Mutations in an antibody Fv modelled against a Sphingobium RadC-like JAB domain-containing protein

The starting design was an antibody Fv whose heavy-chain and light-chain loops lay across the C-terminal segment and neighbouring loops of a RadC-like JAB domain-containing protein from Sphingobium. All structures and binding outcomes were computed, and none was measured.

Target sequence: MAKLDLLILDAAWRPRDRVPLVDDWRAVIGRLLALDGRWLALHQQRLGDAPALPHPADIAVTRALTRRLHPLDMRLADHMIEAGETRFSFRAAGLL

Starting design: VH: EVQLVQSGAEVKKPGESLKISCKASGYTFTRYNMGWVRQMPGKGLEWMGIIVPALSLTRYSPSFQGQVTISADKSISTAYLQWSSLKASDTAMYYCARQAQGEVYFEYWGQGTLVTVSS VL: DIQMTQSPSSLSASVGDRVTITCQASQDIKISLNWYQQKPGKAPKLLIYDADKLHTGVPSRFSGSGSGTDFTLTISSLQPEDIATYYCQQYFPGKPSTFGQGTKVEIK

Folding the sequences together gives this model.
């Protein structure tokens, strides 16, 4: 599939920390809380030469993540997909 | 080089339909998103919506949802803005604009299409 | 929706003057702000993105600053070709993008 990381953004919205998005959500939350993450970005590194376009599963992940983060007063600023020379931003496309 | 060439000015009456175009060249059309921006006479810029051509996915500003249709024809690298029934308040300059890849800002703009709707 | 209010709505300045234009957001938008220049009869052109990053090819007399709710576009030494209307644009996630109402800059 792809490598998924949560980037913790500073006040200038620059990445300051990176947390792998793994299946163990409790572990992920623990890391986010320890690093005081309020604004996050989802970074998806796709393998191969396929264009950086979202699949339905990628959209579902972002929707689920947004819902899980909301009660923690955490927000997703973007979901960025990189694939070779191409990039896709959920925010730019109005999907966030 | 990157160019966005819009269709010519239109003079229409209320109730008529209209479809204006934005032909893109100098880049791979399906790799970039295309937005539409309205500018009413003497007024500022208004974000209308955006299309992701590769996905045929559109997103509209709430002010324009249901008022216009944004579409694209990938085979001729062309984006469209369409009204089913024009109103006098639709009189404006309409720009197409291409986002930078993976960014929200508009990097390249068309020359604009002036639409005049009057009785 | 996030409202963007620009000040002033218009100004006149002499060649060589320092010009400042402000943009205020109705909520904290971090650095999610772009500046565009629109010369009379022309399409807009990107100047600044992410509040303070100069777009390629834009003269260095243009600069942007600010974060949160208050943002400034500065022209350090106004030139005749800078006659234009300047717009800020916010792109904060979860809300439709919006532009400020514009600031018209004239030479006098």

Numbering runs sequentially along each chain. The heavy chain covered the target's T86–F88 strand, A92–G94 and the loop at L53 and P54. The light chain lay against target A12, W13, W39, A77, R91 and L96. Each round was compared with the parent sequence, the best design up to that point.

Round 1 introduced light-chain P93T, where proline had rested against target W13, A77 and R91. The variant was a better predicted binder and became the parent sequence. Threonine gave up W13 but reached L96 and hydrogen-bonded to the A77 backbone, which proline cannot do. These added contacts probably explained the gain.

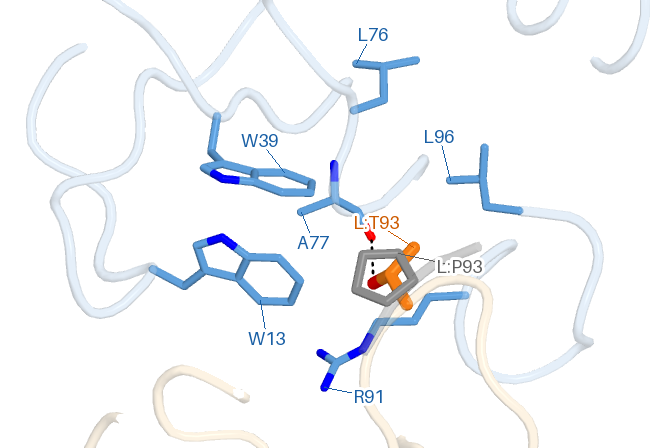
Light-chain P93T beside target W13, A77, R91 and L96, with the old side chain gray, the new one orange and target residues blue. These views use one predicted model apiece and draw its polar contacts as dashes; the text counts only contacts that most of the models share.

Round 2 combined heavy-chain R31D and G102S with light-chain Y91K and T93P. Heavy-chain R31 had touched target T86 and G102 had skimmed R87–S89, while light-chain Y91 and T93 had both met target R91. A far poorer predicted binder resulted. Aspartate found no stable partner, serine touched R87, and proline lost the A77 hydrogen bond. Lysine put a positive charge beside target R91, so repulsion may have compounded that loss.

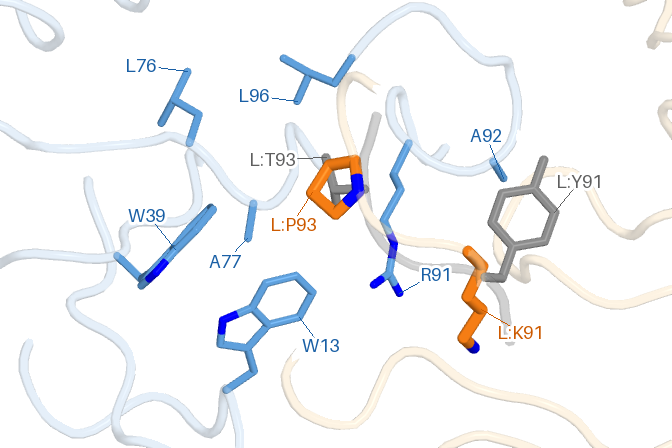
Light-chain T93P and Y91K with target W13, A77, R91 and L96.

Round 3 paired light-chain T93P, at the A77 contact, with heavy-chain A54H, Q101N and G102S. A54 had contacted target L53, and Q101, next to G102, had lain along T86 and hydrogen-bonded with R87. This too was a far poorer predicted binder. Its placement on the target was too uncertain for contacts to explain the decline.

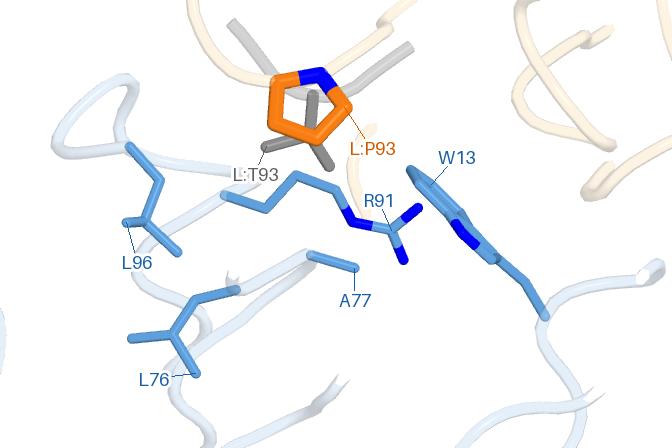
Light-chain T93P with target W13, A77, R91 and L96.

Round 4 made heavy-chain R31Y, L57K and V104T, at residues touching target T86, L95 and R91–A92 respectively, plus light-chain T93I beside A77. The variant was a comparable predicted binder, and the parent sequence stayed. Tyrosine added P51 and L53, lysine only grazed L95, and threonine kept just A92. Isoleucine lacked the A77 hydrogen bond but retained the packing, including L96, and added W13. A branched nonpolar residue may therefore serve here, although gains and losses could have cancelled.

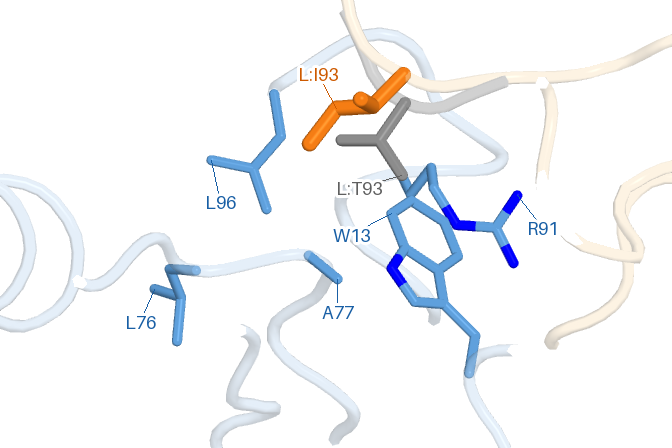
Light-chain T93I with target W13, A77, R91 and L96.

Round 5 tested heavy-chain N33L alone, at a residue in faint contact with target A92 and A93. It gave a poorer predicted binder. Leucine pressed against both alanines, but heavy-chain V104 lost target R91, suggesting that the bulkier nonpolar side chain disturbed its surroundings.

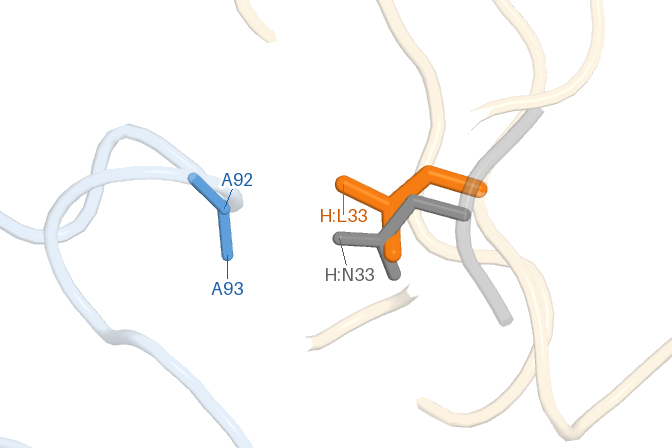
Heavy-chain N33L with target A92 and A93.

Round 6 brought together heavy-chain T30S and G102L and light-chain Y91L. The old residues had brushed target L53, skimmed R87–S89 and rested on R91, respectively. The result was a poorer predicted binder. Serine had no lasting contact, and light-chain L91 bonded to target R91 through its backbone. Heavy-chain L102 reached M80, R87 and S89, but Q99 lost its hydrogen bond to target A92 and Q101 left T86. Added bulk may have shifted the loop.

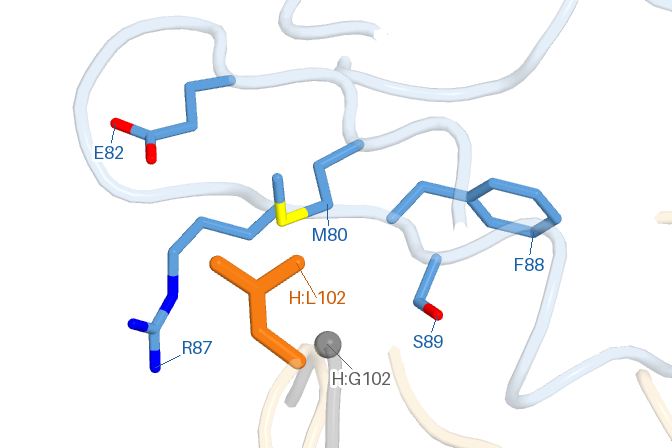
Heavy-chain G102L with target M80, R87, F88 and S89.

Round 7 applied heavy-chain A54G and E103R with light-chain T93P. A54 had touched target L53, E103 had formed a salt bridge with R87, and T93 had bonded to A77. These mutations produced a poorer predicted binder. Glycine scarcely met L53, arginine merely brushed A92, and proline lost the A77 bond and L96. The lost salt bridge and the proline were both plausible causes.

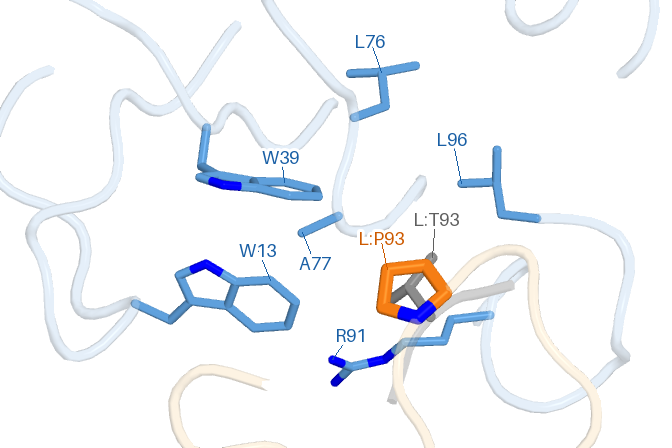
Light-chain T93P with target W13, A77, R91 and L96.

Round 8 isolated heavy-chain G102S, where glycine had skimmed target R87–S89. The variant was about as good a predicted binder as the parent sequence, which was retained. Serine contacted R87, and heavy-chain Q101 exchanged T86 and one R87 hydrogen bond for F88 and a backbone bond with S89. The exchange appeared even, so serine alone was unlikely to explain rounds 2 and 3.

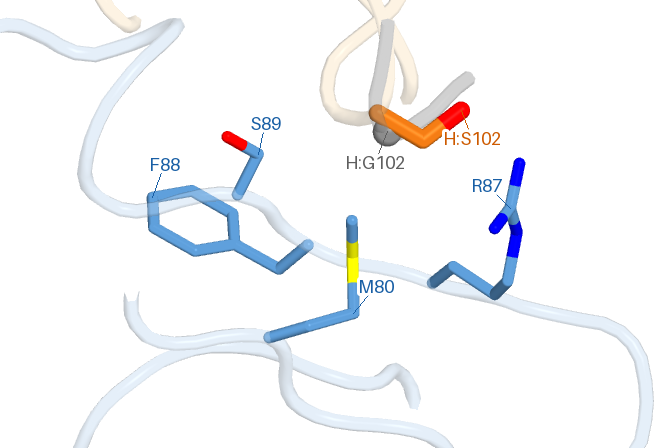
Heavy-chain G102S with target M80, R87, F88 and S89.

Round 9 introduced heavy-chain L57F and F106Y and light-chain Y91F. L57 had contacted target L95, F106 had no regular target partner, and Y91 had rested on R91. A better predicted binder emerged, and all three mutations entered the parent sequence. Heavy-chain F57 covered both G94 and L95, while Y106 stayed clear of the target. Light-chain F91 traded packing for a hydrogen bond from its backbone to target R91. Broader nonpolar coverage may have helped, but no mutation was isolated.

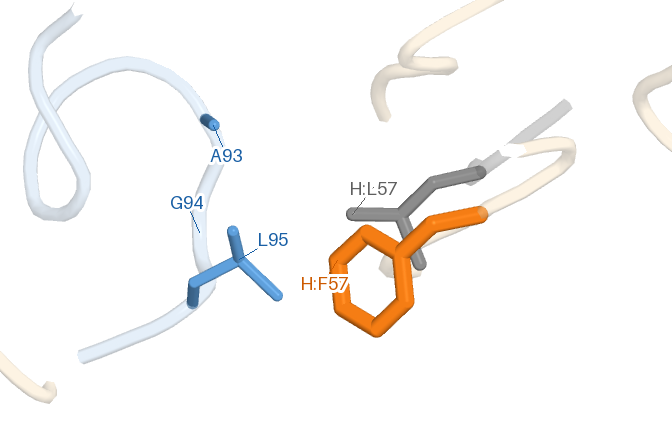
Heavy-chain L57F with target A93, G94 and L95.

Round 10 combined heavy-chain R31K, G102M and E103D with light-chain D52W. R31 had met target T86 and G102 had skimmed R87–S89, while E103 and D52 had formed salt bridges with R87 and R14. The combination was a poorer predicted binder. Both bridges disappeared, the shorter aspartate apparently failing to reach R87, and lysine hardly touched T86. Methionine spread over M80 and R87–S89, but heavy-chain Q101 lost T86 and a hydrogen bond, again suggesting crowding.

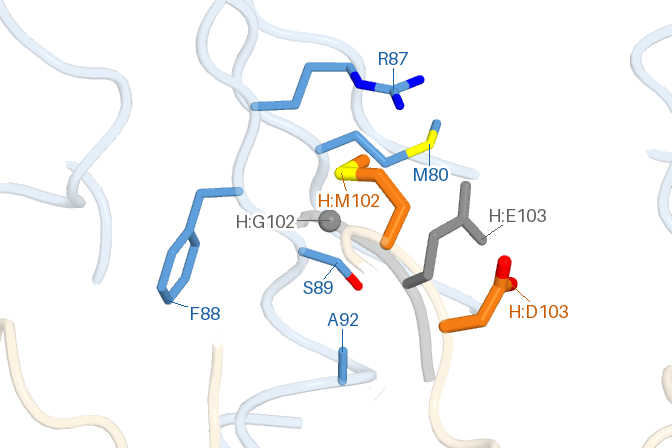
Heavy-chain G102M and E103D with target M80, R87, F88 and S89.

Round 11 examined heavy-chain R31Y alone, at the contact with target T86. It yielded an equivalent predicted binder and was not adopted. The ring kept T86 and added P51, so the positive charge seemed dispensable and the extra contact worth little.

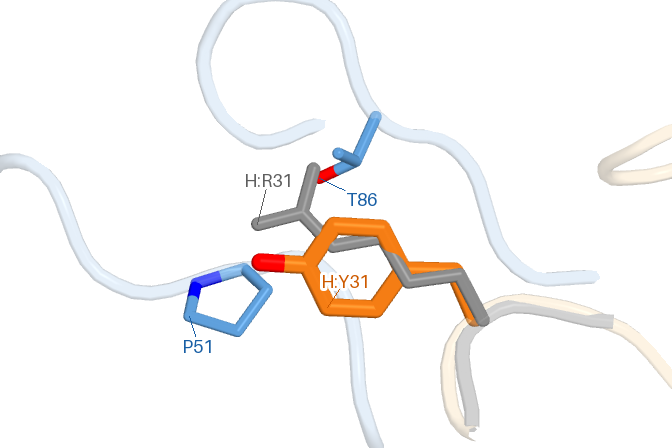
Heavy-chain R31Y with target P51 and T86.

Round 12 made heavy-chain R31Y, F57K and Q101L, at residues contacting target T86, G94–L95 and T86–R87, along with light-chain T93P. Threonine had by then been hydrogen-bonding to both A77 and R91. The variant proved a far poorer predicted binder. Tyrosine added P51, lysine lost G94, and leucine kept its packing without hydrogen bonds. Proline lost both bonds and L96, and light-chain F91 also lost its bond to target R91. Weakening this cluster probably contributed.

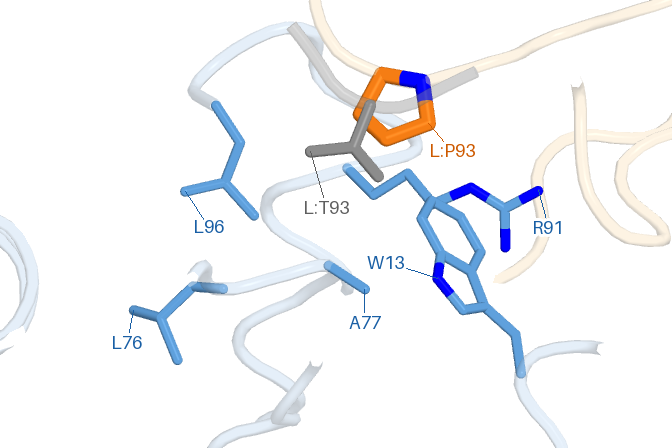
Light-chain T93P with target W13, A77, R91 and L96.

Round 13 joined heavy-chain F57K, Q101N and E103R to light-chain T93P. F57 had covered target G94–L95, Q101 and E103 had engaged R87, and T93 had bonded to A77 and R91. Again the outcome was a far poorer predicted binder. Asparagine bonded to the E85 and R87 backbones, but lysine lost G94, proline lost both hydrogen bonds, and arginine faced R87 with like charge. Repulsion likely added to those losses.

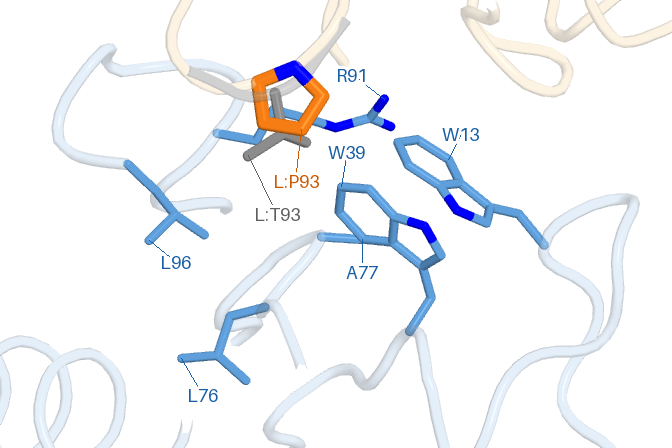
Light-chain T93P with target W13, A77, R91 and L96.

Round 14 tested heavy-chain A54G alone, where alanine had touched target L53. The variant was neither a better nor a poorer predicted binder, and the parent sequence stood. Glycine nearly abandoned L53, implying that this contact mattered little and that the other mutations drove the decline in round 7.

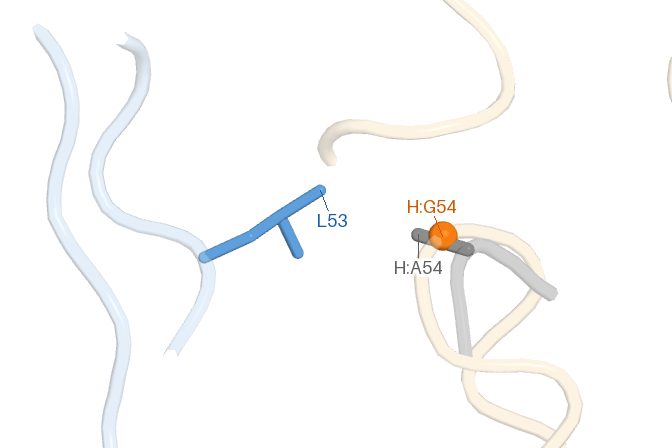
Heavy-chain A54G with target L53.

Round 15 combined heavy-chain R31Y, A100G and Q101L with light-chain I31M. R31 had touched target T86, A100 had no consistent partner, Q101 had engaged T86 and R87, and I31 had met A12. This was a better predicted binder, and all four mutations were kept. Tyrosine added P51, glycine stayed off the target, and methionine held A12. Leucine retained T86 and a bond from its own backbone to R87. Light-chain T93 gained W13, although D52 lost its R14 salt bridge and G94 its backbone bond with L96. Nonpolar packing around T86 may have helped, but the contacts did not clearly explain the gain.

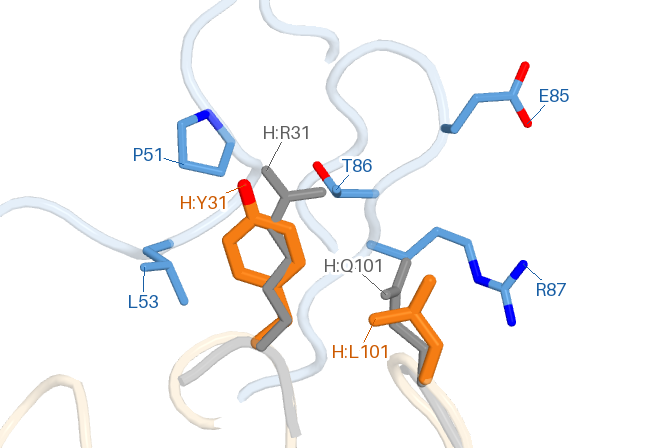
Heavy-chain Q101L and R31Y with target P51, T86 and R87.

The round 15 design was the best overall and a far better predicted binder than the start, with a confidently modelled interface. It carried heavy-chain R31Y, L57F, A100G, Q101L and F106Y and light-chain I31M, Y91F and P93T.

Final design: VH: EVQLVQSGAEVKKPGESLKISCKASGYTFTYYNMGWVRQMPGKGLEWMGIIVPALSFTRYSPSFQGQVTISADKSISTAYLQWSSLKASDTAMYYCARQGLGEVYYEYWGQGTLVTVSS VL: DIQMTQSPSSLSASVGDRVTITCQASQDIKMSLNWYQQKPGKAPKLLIYDADKLHTGVPSRFSGSGSGTDFTLTISSLQPEDIATYYCQQFFTGKPSTFGQGTKVEIK

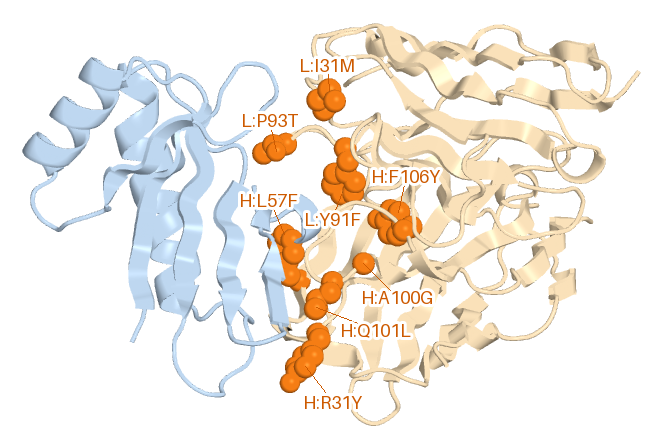
The final complex, with the target pale blue, the binder pale orange and side chains that differ from the start as orange spheres.

Overall, the predictions favored threonine at light-chain 93, bonding to target A77 and R91 and packing against L96. This was the only gain traced to a single mutation. Combinations supported an aromatic ring at heavy-chain 57 over target G94–L95, glutamate at heavy-chain 103 opposite R87, and leucine or glutamine at heavy-chain 101 along T86. Heavy-chain Q99 and R59 bonded to the target backbone at A92 and G94, and light-chain F92 covered W13 and W39, although none was varied. Heavy-chain 31 tolerated tyrosine, and heavy-chain 54 tolerated glycine. The predictions disfavored proline at light-chain 93 and leucine at heavy-chain 33 and, on evidence from combinations only, bulky side chains at heavy-chain 102 and positive charges facing target R87 or R91.